# Design review: a nanobody against UPF0102 protein COS81_04430

Target, the bacterial UPF0102 protein COS81_04430 or a domain of it: MQEDIMNRKVLGALGEEKAKHYFQKKGYTVVSQNYQLHHGEIDLIVRAKKQLIFVEVKTRVSGQFGLPEESITYKKAKSLMRSVKYYLSRGNFEGFSWQIDLVAINLDEQGKAERFEHFENIIGA

Starting nanobody, numbered sequentially rather than by an antibody scheme: QVQLVESGGGLVQAEGSLRLSCLVSGDSSEYAFMGWYRQAPGKQREFVARIFIFGRPSYADSVRGRFTISKDNSKKTLYLQMGSLQPEDTAVYYCRLRSDDSYWGQGTQVTVSS

Predicted complex (target, then binder):
């Protein structure tokens, strides 16, 4: 269990669940998790009224270099925007506002969050 | 190749203001974020302010409300407007551009006297 929790896939899934619960407690409805596209993925999509938030979740374990949010590269930002625009084109979102947020999570060795930070509107229209 | 050159540092009295500039040269149109970091004597370099591509600024808690990051794309310059400066803001301030790699400036010294 400890080693599986520290596995990158397991840690990523744990981070995404923490982000989901965070937005649910803020009153958002989860529209999708791990929305898969041919060319990419959107980690979390949440909604409140006519507002959509596309959430990128970055998780790091203690001892890994750099802040989780600083792993975003130009290529990743461009790919994420492309995925979001594709999602928006596939539905009827007339009159909606939307934004792309980042949730940065640092986990300790036991998988507990020692830092949880929500960055609003990091890539916008 | 991208190069970053900071300027605008200096000596200022507490409660004073300074505006730091970071001139970006080279092919700099493709980046994820730009930001300011600082390193005080005997401490590790820490995040100060960041602006993501197409995004809103974000700030370290210690400077929120006092500092404003902005950029002027036509001048290829990133700014940090620092207000209500305190002695604990004394540090070397570094500009950063995160593309797929990171580029850093040489730093500019800010000294806040009491």
């Amino acid at each position: 269990m400890q080693e599986d929790i520290m596995n990158r896939k397991v840690l990523g899934a744990l981070g995404e669940e923490k982000a989901k619960h965070y937005f649910q407690k803020k009153g958002y409805t989860v529209v999708s998790q791990n929305y898969q596209l041919h060319h990419g993925e959107i980690d979390l999509i949440v909604r409140a009224k006519k507002q959509l938030i596309f959430v990128e979740v970055k998780t790091r374990v203690s001892g890994q270099f750099g802040l989780p949010e600083e792993s975003i590269t130009y290529k990743k930002a461009k790919s994420l925007m492309r995925s979001v625009k594709y999602y928006l084109s596939r539905g009827n979102f007339e009159g909606f506002s939307w934004q792309i947020d980042l949730v940065a999570i640092n986990l300790d060795e036991q998988g507990k969050a020692e830092r949880f930070e929500h960055f609003e509107n990091i890539i916008g229209a | 190749q991208v190069q970053l050159v900071e300027s605008g540092g200096g000596l200022v009295q507490a409660e004073g203001s300074l505006r730091l500039s970071c001139l970006v040269s080279g092919d700099s149109s493709e980046y994820a974020f730009m930001g300011w970091y600082r390193q005080a004597p005997g401490k590790q370099r820490e995040f100060v302010a960041r602006i993501f591509i197409f995004g809103r600024p974000s700030y370290a808690d210690s400077v929120r409300g006092r500092f404003t990051i902005s950029k002027d794309n036509s001048k290829k310059t990133l700014y940090l407007q620092m207000g209500s400066l305190q002695p604990e803001d004394t540090a070397v301030y570094y500009c950063r551009l995160r593309s797929d790699d990171s580029y850093w400036g040489q730093g500019t010294q800010v000294t806040v006297s009491s």

All structures and binding outcomes described here are computer predictions, not measurements.

## Glutamate 30 to arginine

With glutamate 30 changed to arginine, the nanobody is predicted to bind better, and this mutant becomes the current lead. Both side chains pack against target Tyr74 from CDR1. The change reverses the charge while keeping a long, flexible side chain, but the contacts do not reveal why it helps.

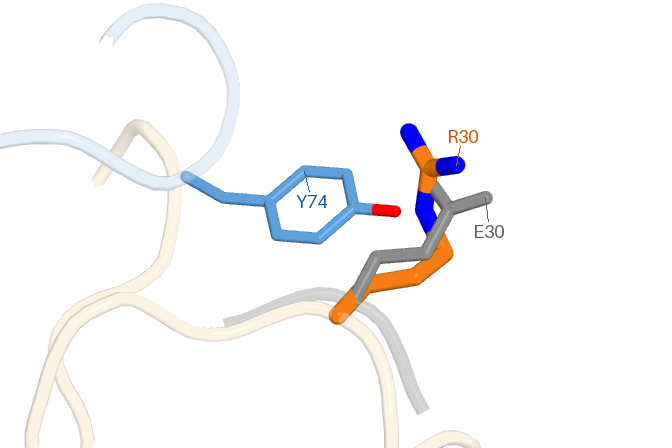
Glutamate 30 to arginine beside target Tyr74, with the old side chain in gray, the new one in orange and target residues in blue. These views use one predicted model apiece and draw its polar contacts as dashes; only those that persist from model to model count as bonds in the text.

## Glycine 55 to isoleucine

As far as predicted binding goes, glycine 55 to isoleucine is highly detrimental. In the current lead, this CDR2 glycine only grazes target Asn121 and Ile122. With isoleucine, the model cannot place the nanobody reliably. A bulky, branched side chain may crowd the target loop or strain a backbone shape that glycine adopts easily.

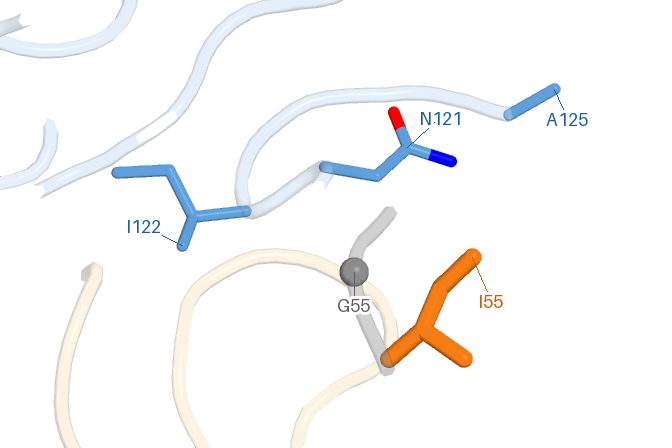
Glycine 55 to isoleucine, with target Asn121, Ile122 and Ala125.

## Glycine 55 to serine

As a result of changing glycine 55 to serine, predicted affinity is neither appreciably gained nor lost. Serine forms a hydrogen bond to the backbone of target Glu120, so a small polar side chain appears to fit. The bond may merely replace one to water, and the current lead keeps its glycine.

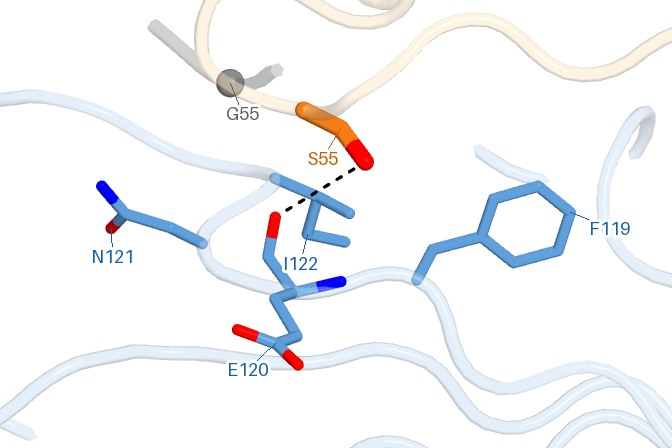
Glycine 55 to serine, with target Phe119, Glu120, Asn121 and Ile122.

## Phenylalanine 52 to leucine

Phenylalanine 52 to leucine probably impairs binding severely, according to the model. The CDR2 ring lies against target Glu69, Phe119 and Ile122, linking a helix, a strand and a loop. The leucine mutant has no dependable binding orientation. Leucine is still hydrophobic, which suggests that the site needs the breadth of an aromatic ring.

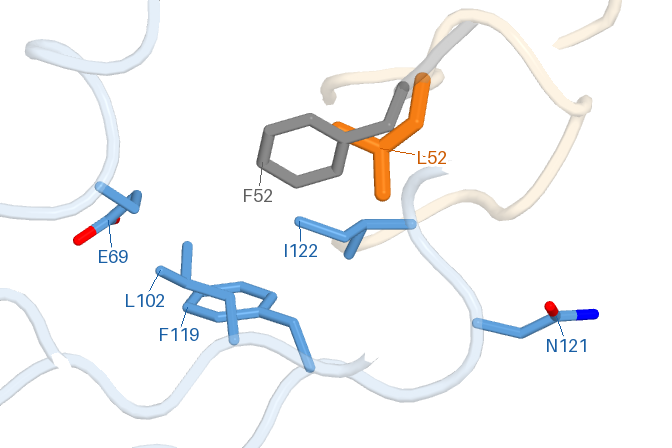
Phenylalanine 52 to leucine, overlaid on the earlier design's pose, with target Glu69, Leu102, Phe119, Asn121 and Ile122.

## Glycine 55 to leucine

Owing to the change of glycine 55 to leucine, the predicted complex weakens sharply. Glycine's light touch on target Asn121 and Ile122 gives way to an uncertain placement of the whole nanobody. Leucine branches farther from the backbone than isoleucine yet fares similarly, while serine is tolerated, so bulk is the likelier problem.

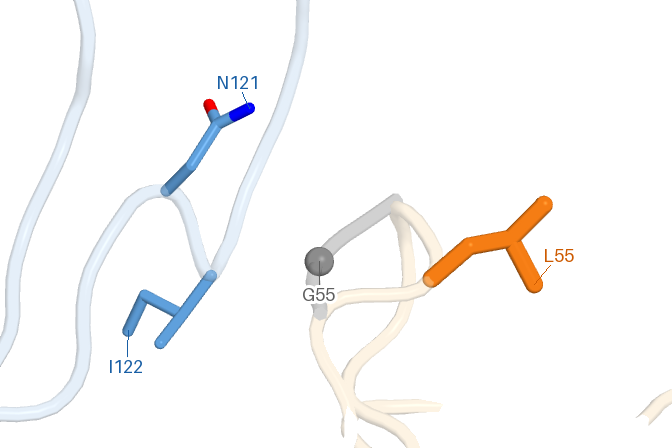
Glycine 55 to leucine, overlaid on the earlier design's pose, with target Asn121 and Ile122.

## Arginine 50 to lysine

Against the target, the arginine 50 to lysine mutant performs far worse than the current lead in prediction. Arg50, in CDR2, packs against target Glu69 and Glu70 and forms salt bridges with both. Lysine keeps the charge but yields no convincing complex. Spanning these neighboring acids probably takes arginine's longer reach and broad guanidinium group.

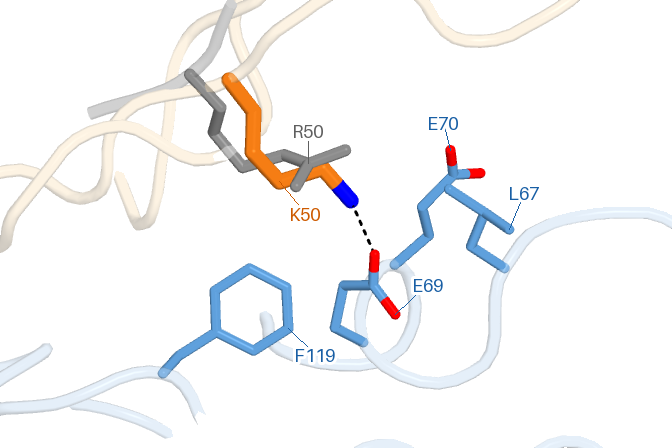
Arginine 50 to lysine, with target Leu67, Glu69, Glu70 and Phe119.

## Glycine 55 to tyrosine and aspartate 100 to serine

For the mutant combining glycine 55 to tyrosine with aspartate 100 to serine, modelled binding is much worse. In the current lead, Gly55 brushes target Asn121 and Ile122, while CDR3 Asp100 hydrogen-bonds to the backbone of target Tyr74 and Lys75. The mutant settles into no reliable arrangement. Tyrosine fits the pattern of excess bulk at position 55, but losing the carboxylate could also hurt, and the effects cannot be separated.

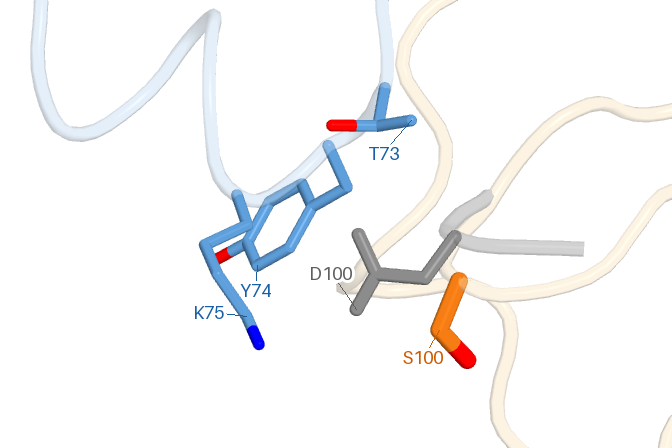
Aspartate 100 to serine, overlaid on the earlier design's pose, with target Thr73, Tyr74 and Lys75.

## Phenylalanine 33 to leucine

For expected binding, phenylalanine 33 to leucine is very damaging. This CDR1 ring packs on target Glu70, the acid that also engages binder Tyr37, Arg50 and Arg96. With leucine, the docking becomes uncertain. The flat ring may help hold that polar cluster in place in a way a smaller side chain cannot.

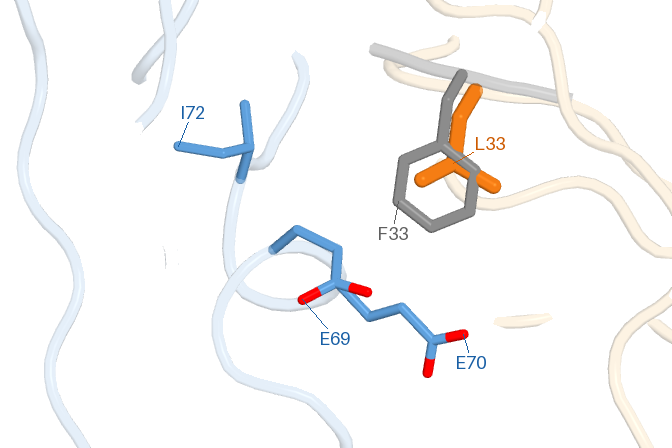
Phenylalanine 33 to leucine, with target Glu69, Glu70 and Ile72.

## Alanine 32 to tyrosine

As a result of changing alanine 32 to tyrosine, much of the predicted affinity is lost. The CDR1 alanine rests against target loop residues Ile72 and Thr73, whereas the mutant cannot be positioned with confidence. A methyl group already reaches the target here, so a phenol ring probably has no room.

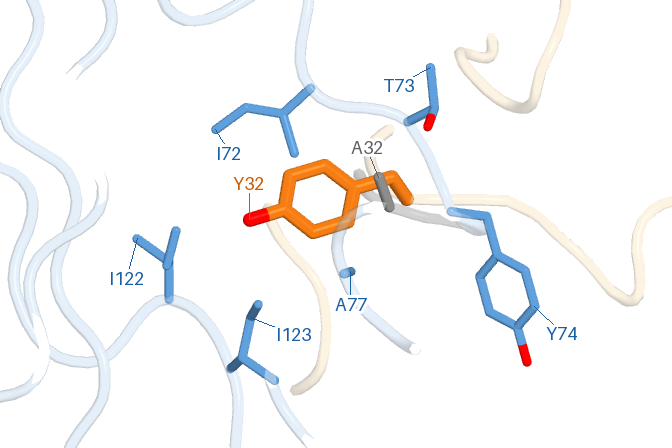
Alanine 32 to tyrosine, with target Ile72, Thr73, Tyr74, Ala77, Ile122 and Ile123.

## Tyrosine 31 to leucine

Tyrosine 31 to leucine probably impairs binding, the model indicates, and the current lead stands. Either residue makes only glancing contact with target Tyr74, so the contacts do not explain the decline. The tyrosine may help shape CDR1 itself.

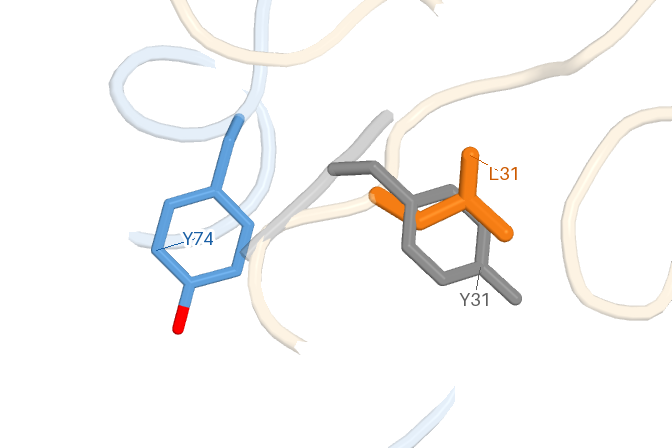
Tyrosine 31 to leucine, with target Tyr74.

## Phenylalanine 54 to tyrosine and serine 58 to asparagine

Owing to phenylalanine 54 to tyrosine together with serine 58 to asparagine, the predicted complex strengthens, and this mutant is the new lead. Both positions are in CDR2. Phe54 packs on target Gly124, and Tyr54 covers Ile123 as well. Asn58 lies against target Phe119, as the serine did.

Elsewhere, binder Arg98 gains a hydrogen bond to the backbone of target Ile72, while binder Arg50 stops packing on target Glu70 but keeps the salt bridge. Wider coverage of the target's C-terminal loop is a plausible benefit, though neither change is tested alone.

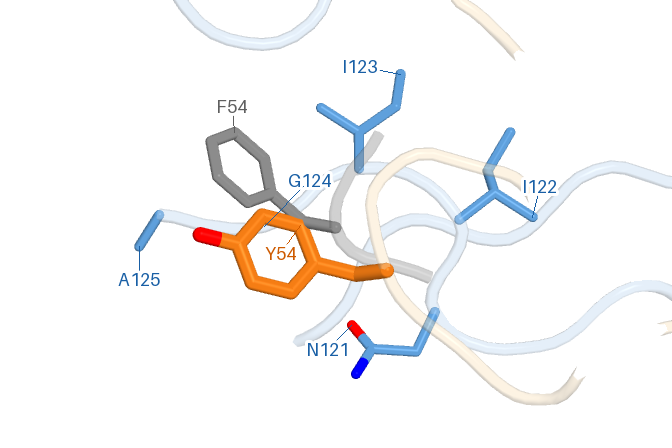
Phenylalanine 54 to tyrosine, with target residues Asn121 through Ala125.

## Phenylalanine 33 to isoleucine

Against the target, the phenylalanine 33 to isoleucine mutant is predicted to perform far worse than the current lead. The ring now packs on target Ile72 as well as Glu70, and replacing it leaves no trustworthy complex. As with leucine, an aliphatic side chain seems unable to supply the same flat surface.

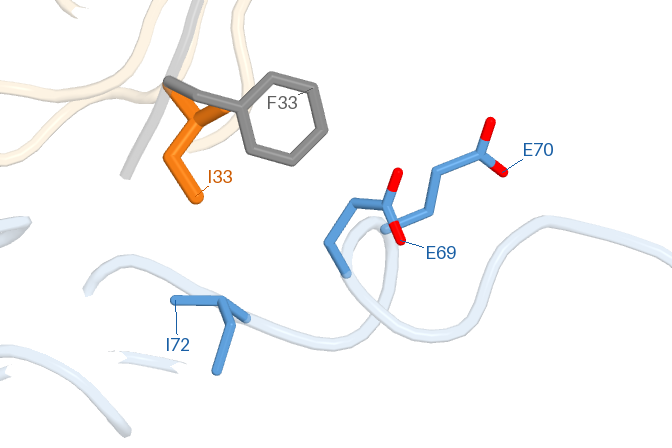
Phenylalanine 33 to isoleucine, with target Glu69, Glu70 and Ile72.

## Phenylalanine 33 to arginine

For the phenylalanine 33 to arginine mutant, computed binding is much worse. The model finds no firm placement once the ring against target Glu70 and Ile72 is gone. A positive charge could in principle suit Glu70, but binder Arg50 and Arg96 already pair with it. Taken together, the substitutions at position 33 suggest that aromatic shape matters more than charge or hydrophobicity alone.

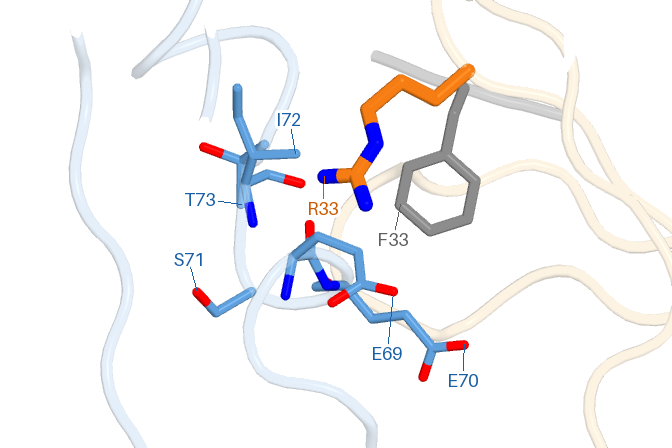
Phenylalanine 33 to arginine, overlaid on the earlier design's pose, with target residues Glu69 through Thr73.

## Arginine 30 to valine

As far as modelled binding goes, arginine 30 to valine is strongly detrimental. Valine still packs on target Tyr74, and the differences appear farther away. Binder Phe52 loses its packing on target Leu102 and binder Arg98 loses its bond to the target Ile72 backbone, although binder Arg50 regains packing on target Glu70. Valine may alter CDR1 enough to shift how the nanobody sits, but the local contact offers no explanation.

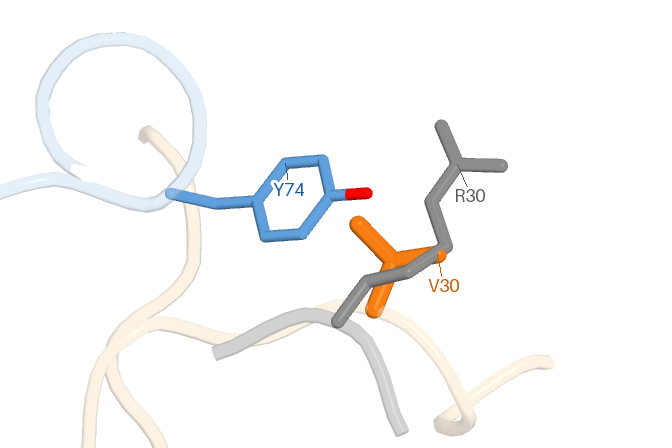
Arginine 30 to valine, with target Tyr74.

## Isoleucine 53 to glutamine

As a result of changing isoleucine 53 to glutamine, predicted affinity is gained, and the mutant takes over as the current lead. The CDR2 isoleucine only skims target Ile122, while glutamine lightly touches both Ile122 and Tyr74. These faint contacts hardly account for the gain. A flexible polar side chain may simply suit a loosely packed position better.

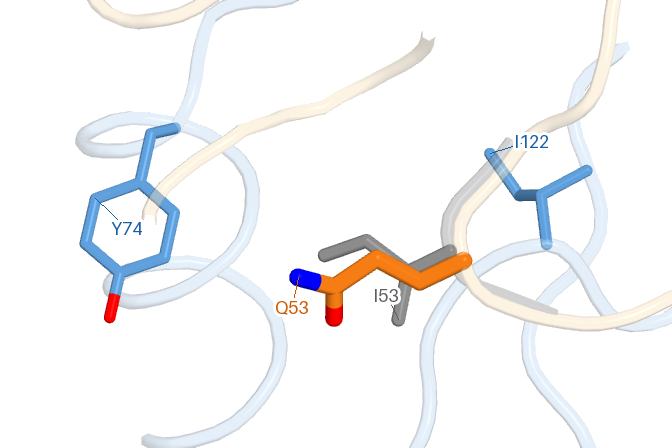
Isoleucine 53 to glutamine, with target Tyr74 and Ile122.

## Arginine 50 to glutamine

Arginine 50 to glutamine probably impairs binding badly, judging by the prediction. The salt bridges to target Glu69 and Glu70 disappear, and glutamine merely grazes target Glu69 and Phe119.

Binder Phe52 picks up packing on target Ile72, but binder Phe33 loses its own, and binder Tyr37 no longer packs on target Glu70. A backbone hydrogen bond between binder Gly55 and target Asn121 also goes. Alongside the lysine result, this suggests that both the charge and the geometry of arginine matter.

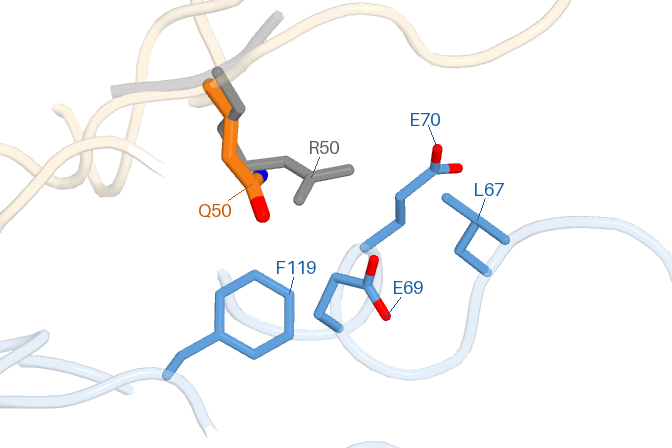
Arginine 50 to glutamine, with target Leu67, Glu69, Glu70 and Phe119.

## Arginine 30 to glycine, arginine 96 to leucine and serine 99 to alanine

Owing to arginine 30 to glycine, arginine 96 to leucine and serine 99 to alanine together, the predicted complex weakens greatly. Gly30 retains only a trace of the packing on target Tyr74. In CDR3, Leu96 gives up the salt bridge to target Glu70 and makes no lasting contact, while Ala99 preserves the backbone-to-backbone hydrogen bond with target Tyr74. Binder Phe33 also loses its packing on target Ile72. The missing salt bridge and reduced packing are likely causes, but no single change is isolated.

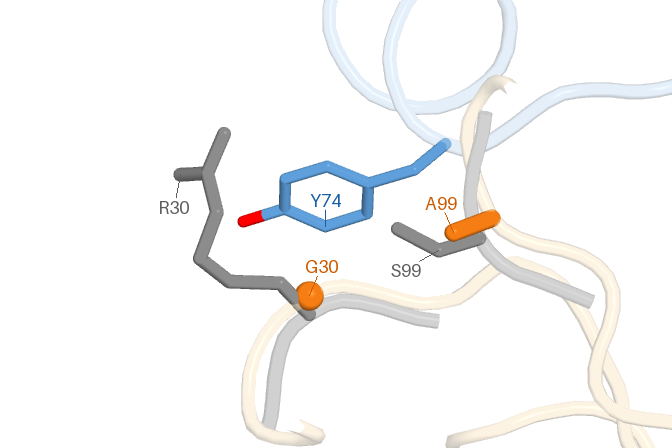
Serine 99 to alanine and arginine 30 to glycine, with target Tyr74.

## Serine 29 to lysine, arginine 30 to proline and tyrosine 54 to methionine

Against the target, the mutant with serine 29 to lysine, arginine 30 to proline and tyrosine 54 to methionine is predicted to outperform the current lead, and replaces it. In CDR1, Ser29 brushes target Tyr74, whereas Lys29 has no persistent target contact. Pro30 keeps the packing on Tyr74, so a positive charge at position 30 appears dispensable in this combination.

Met54 retains the packing on target Ile123 and Gly124, extends it to Asn121, and adds a backbone-to-backbone hydrogen bond with Ile122. Binder Gln53 now packs on target Ile123 too. Flexible methionine may let CDR2 settle closer to this loop, and proline may stiffen CDR1, but the credit belongs to the set.

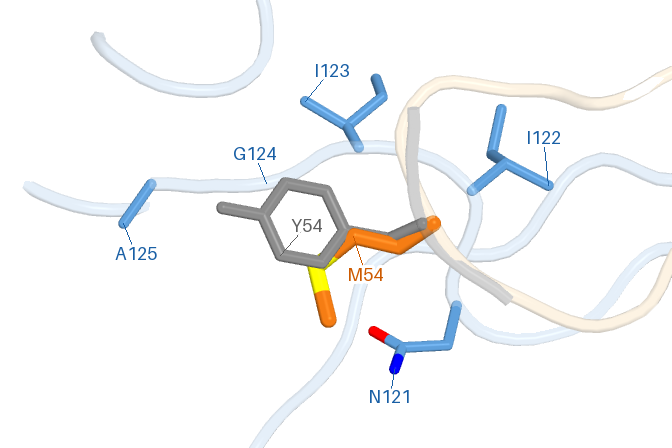
Tyrosine 54 to methionine, with target residues Asn121 through Ala125.

## The final design

The best design overall carries Lys29, Pro30, Gln53, Met54 and Asn58. It is predicted to bind far better than the starting nanobody, with a confidently modelled interface.

Final sequence: QVQLVESGGGLVQAEGSLRLSCLVSGDSKPYAFMGWYRQAPGKQREFVARIFQMGRPNYADSVRGRFTISKDNSKKTLYLQMGSLQPEDTAVYYCRLRSDDSYWGQGTQVTVSS

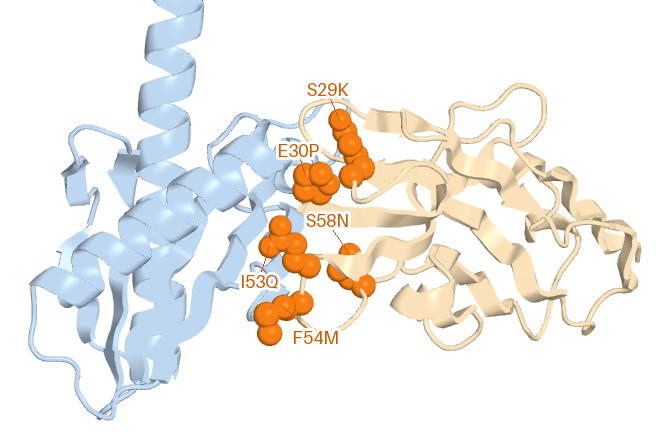
The whole final complex, with the target in pale blue, the binder in pale orange and side chains that differ from the start as orange spheres.

## What this target wants from a binder

At the target's acidic pair, Glu69 and Glu70, the predictions favor arginine at binder position 50, with neither lysine nor glutamine a substitute. Binder Arg96 adds a salt bridge to Glu70 and framework Tyr37 a hydrogen bond, though neither is tested alone. Phenylalanine is preferred at binder position 33, against target Glu70 and Ile72, and at position 52, against target Glu69, Leu102, Phe119 and Ile122.

Along the target's C-terminal loop, Asn121 to Gly124, the predictions favor a close-lying CDR2, with Gln53, Met54 and Gly55 pairing backbone to backbone. Position 55 does best with glycine or serine.

The target stretch from Glu70 to Lys75 offers backbone hydrogen bonds to binder Arg98, Ser99 and Asp100. Beside it, the favored CDR1 has a small alanine at position 32, tyrosine at 31, and arginine or, in the final combination, proline at 30 against target Tyr74.

The predictions argue against bulk at binder positions 32 and 55, valine at 30, removing the rings at 31, 33 or 52, and replacing Arg50, even with another positive residue.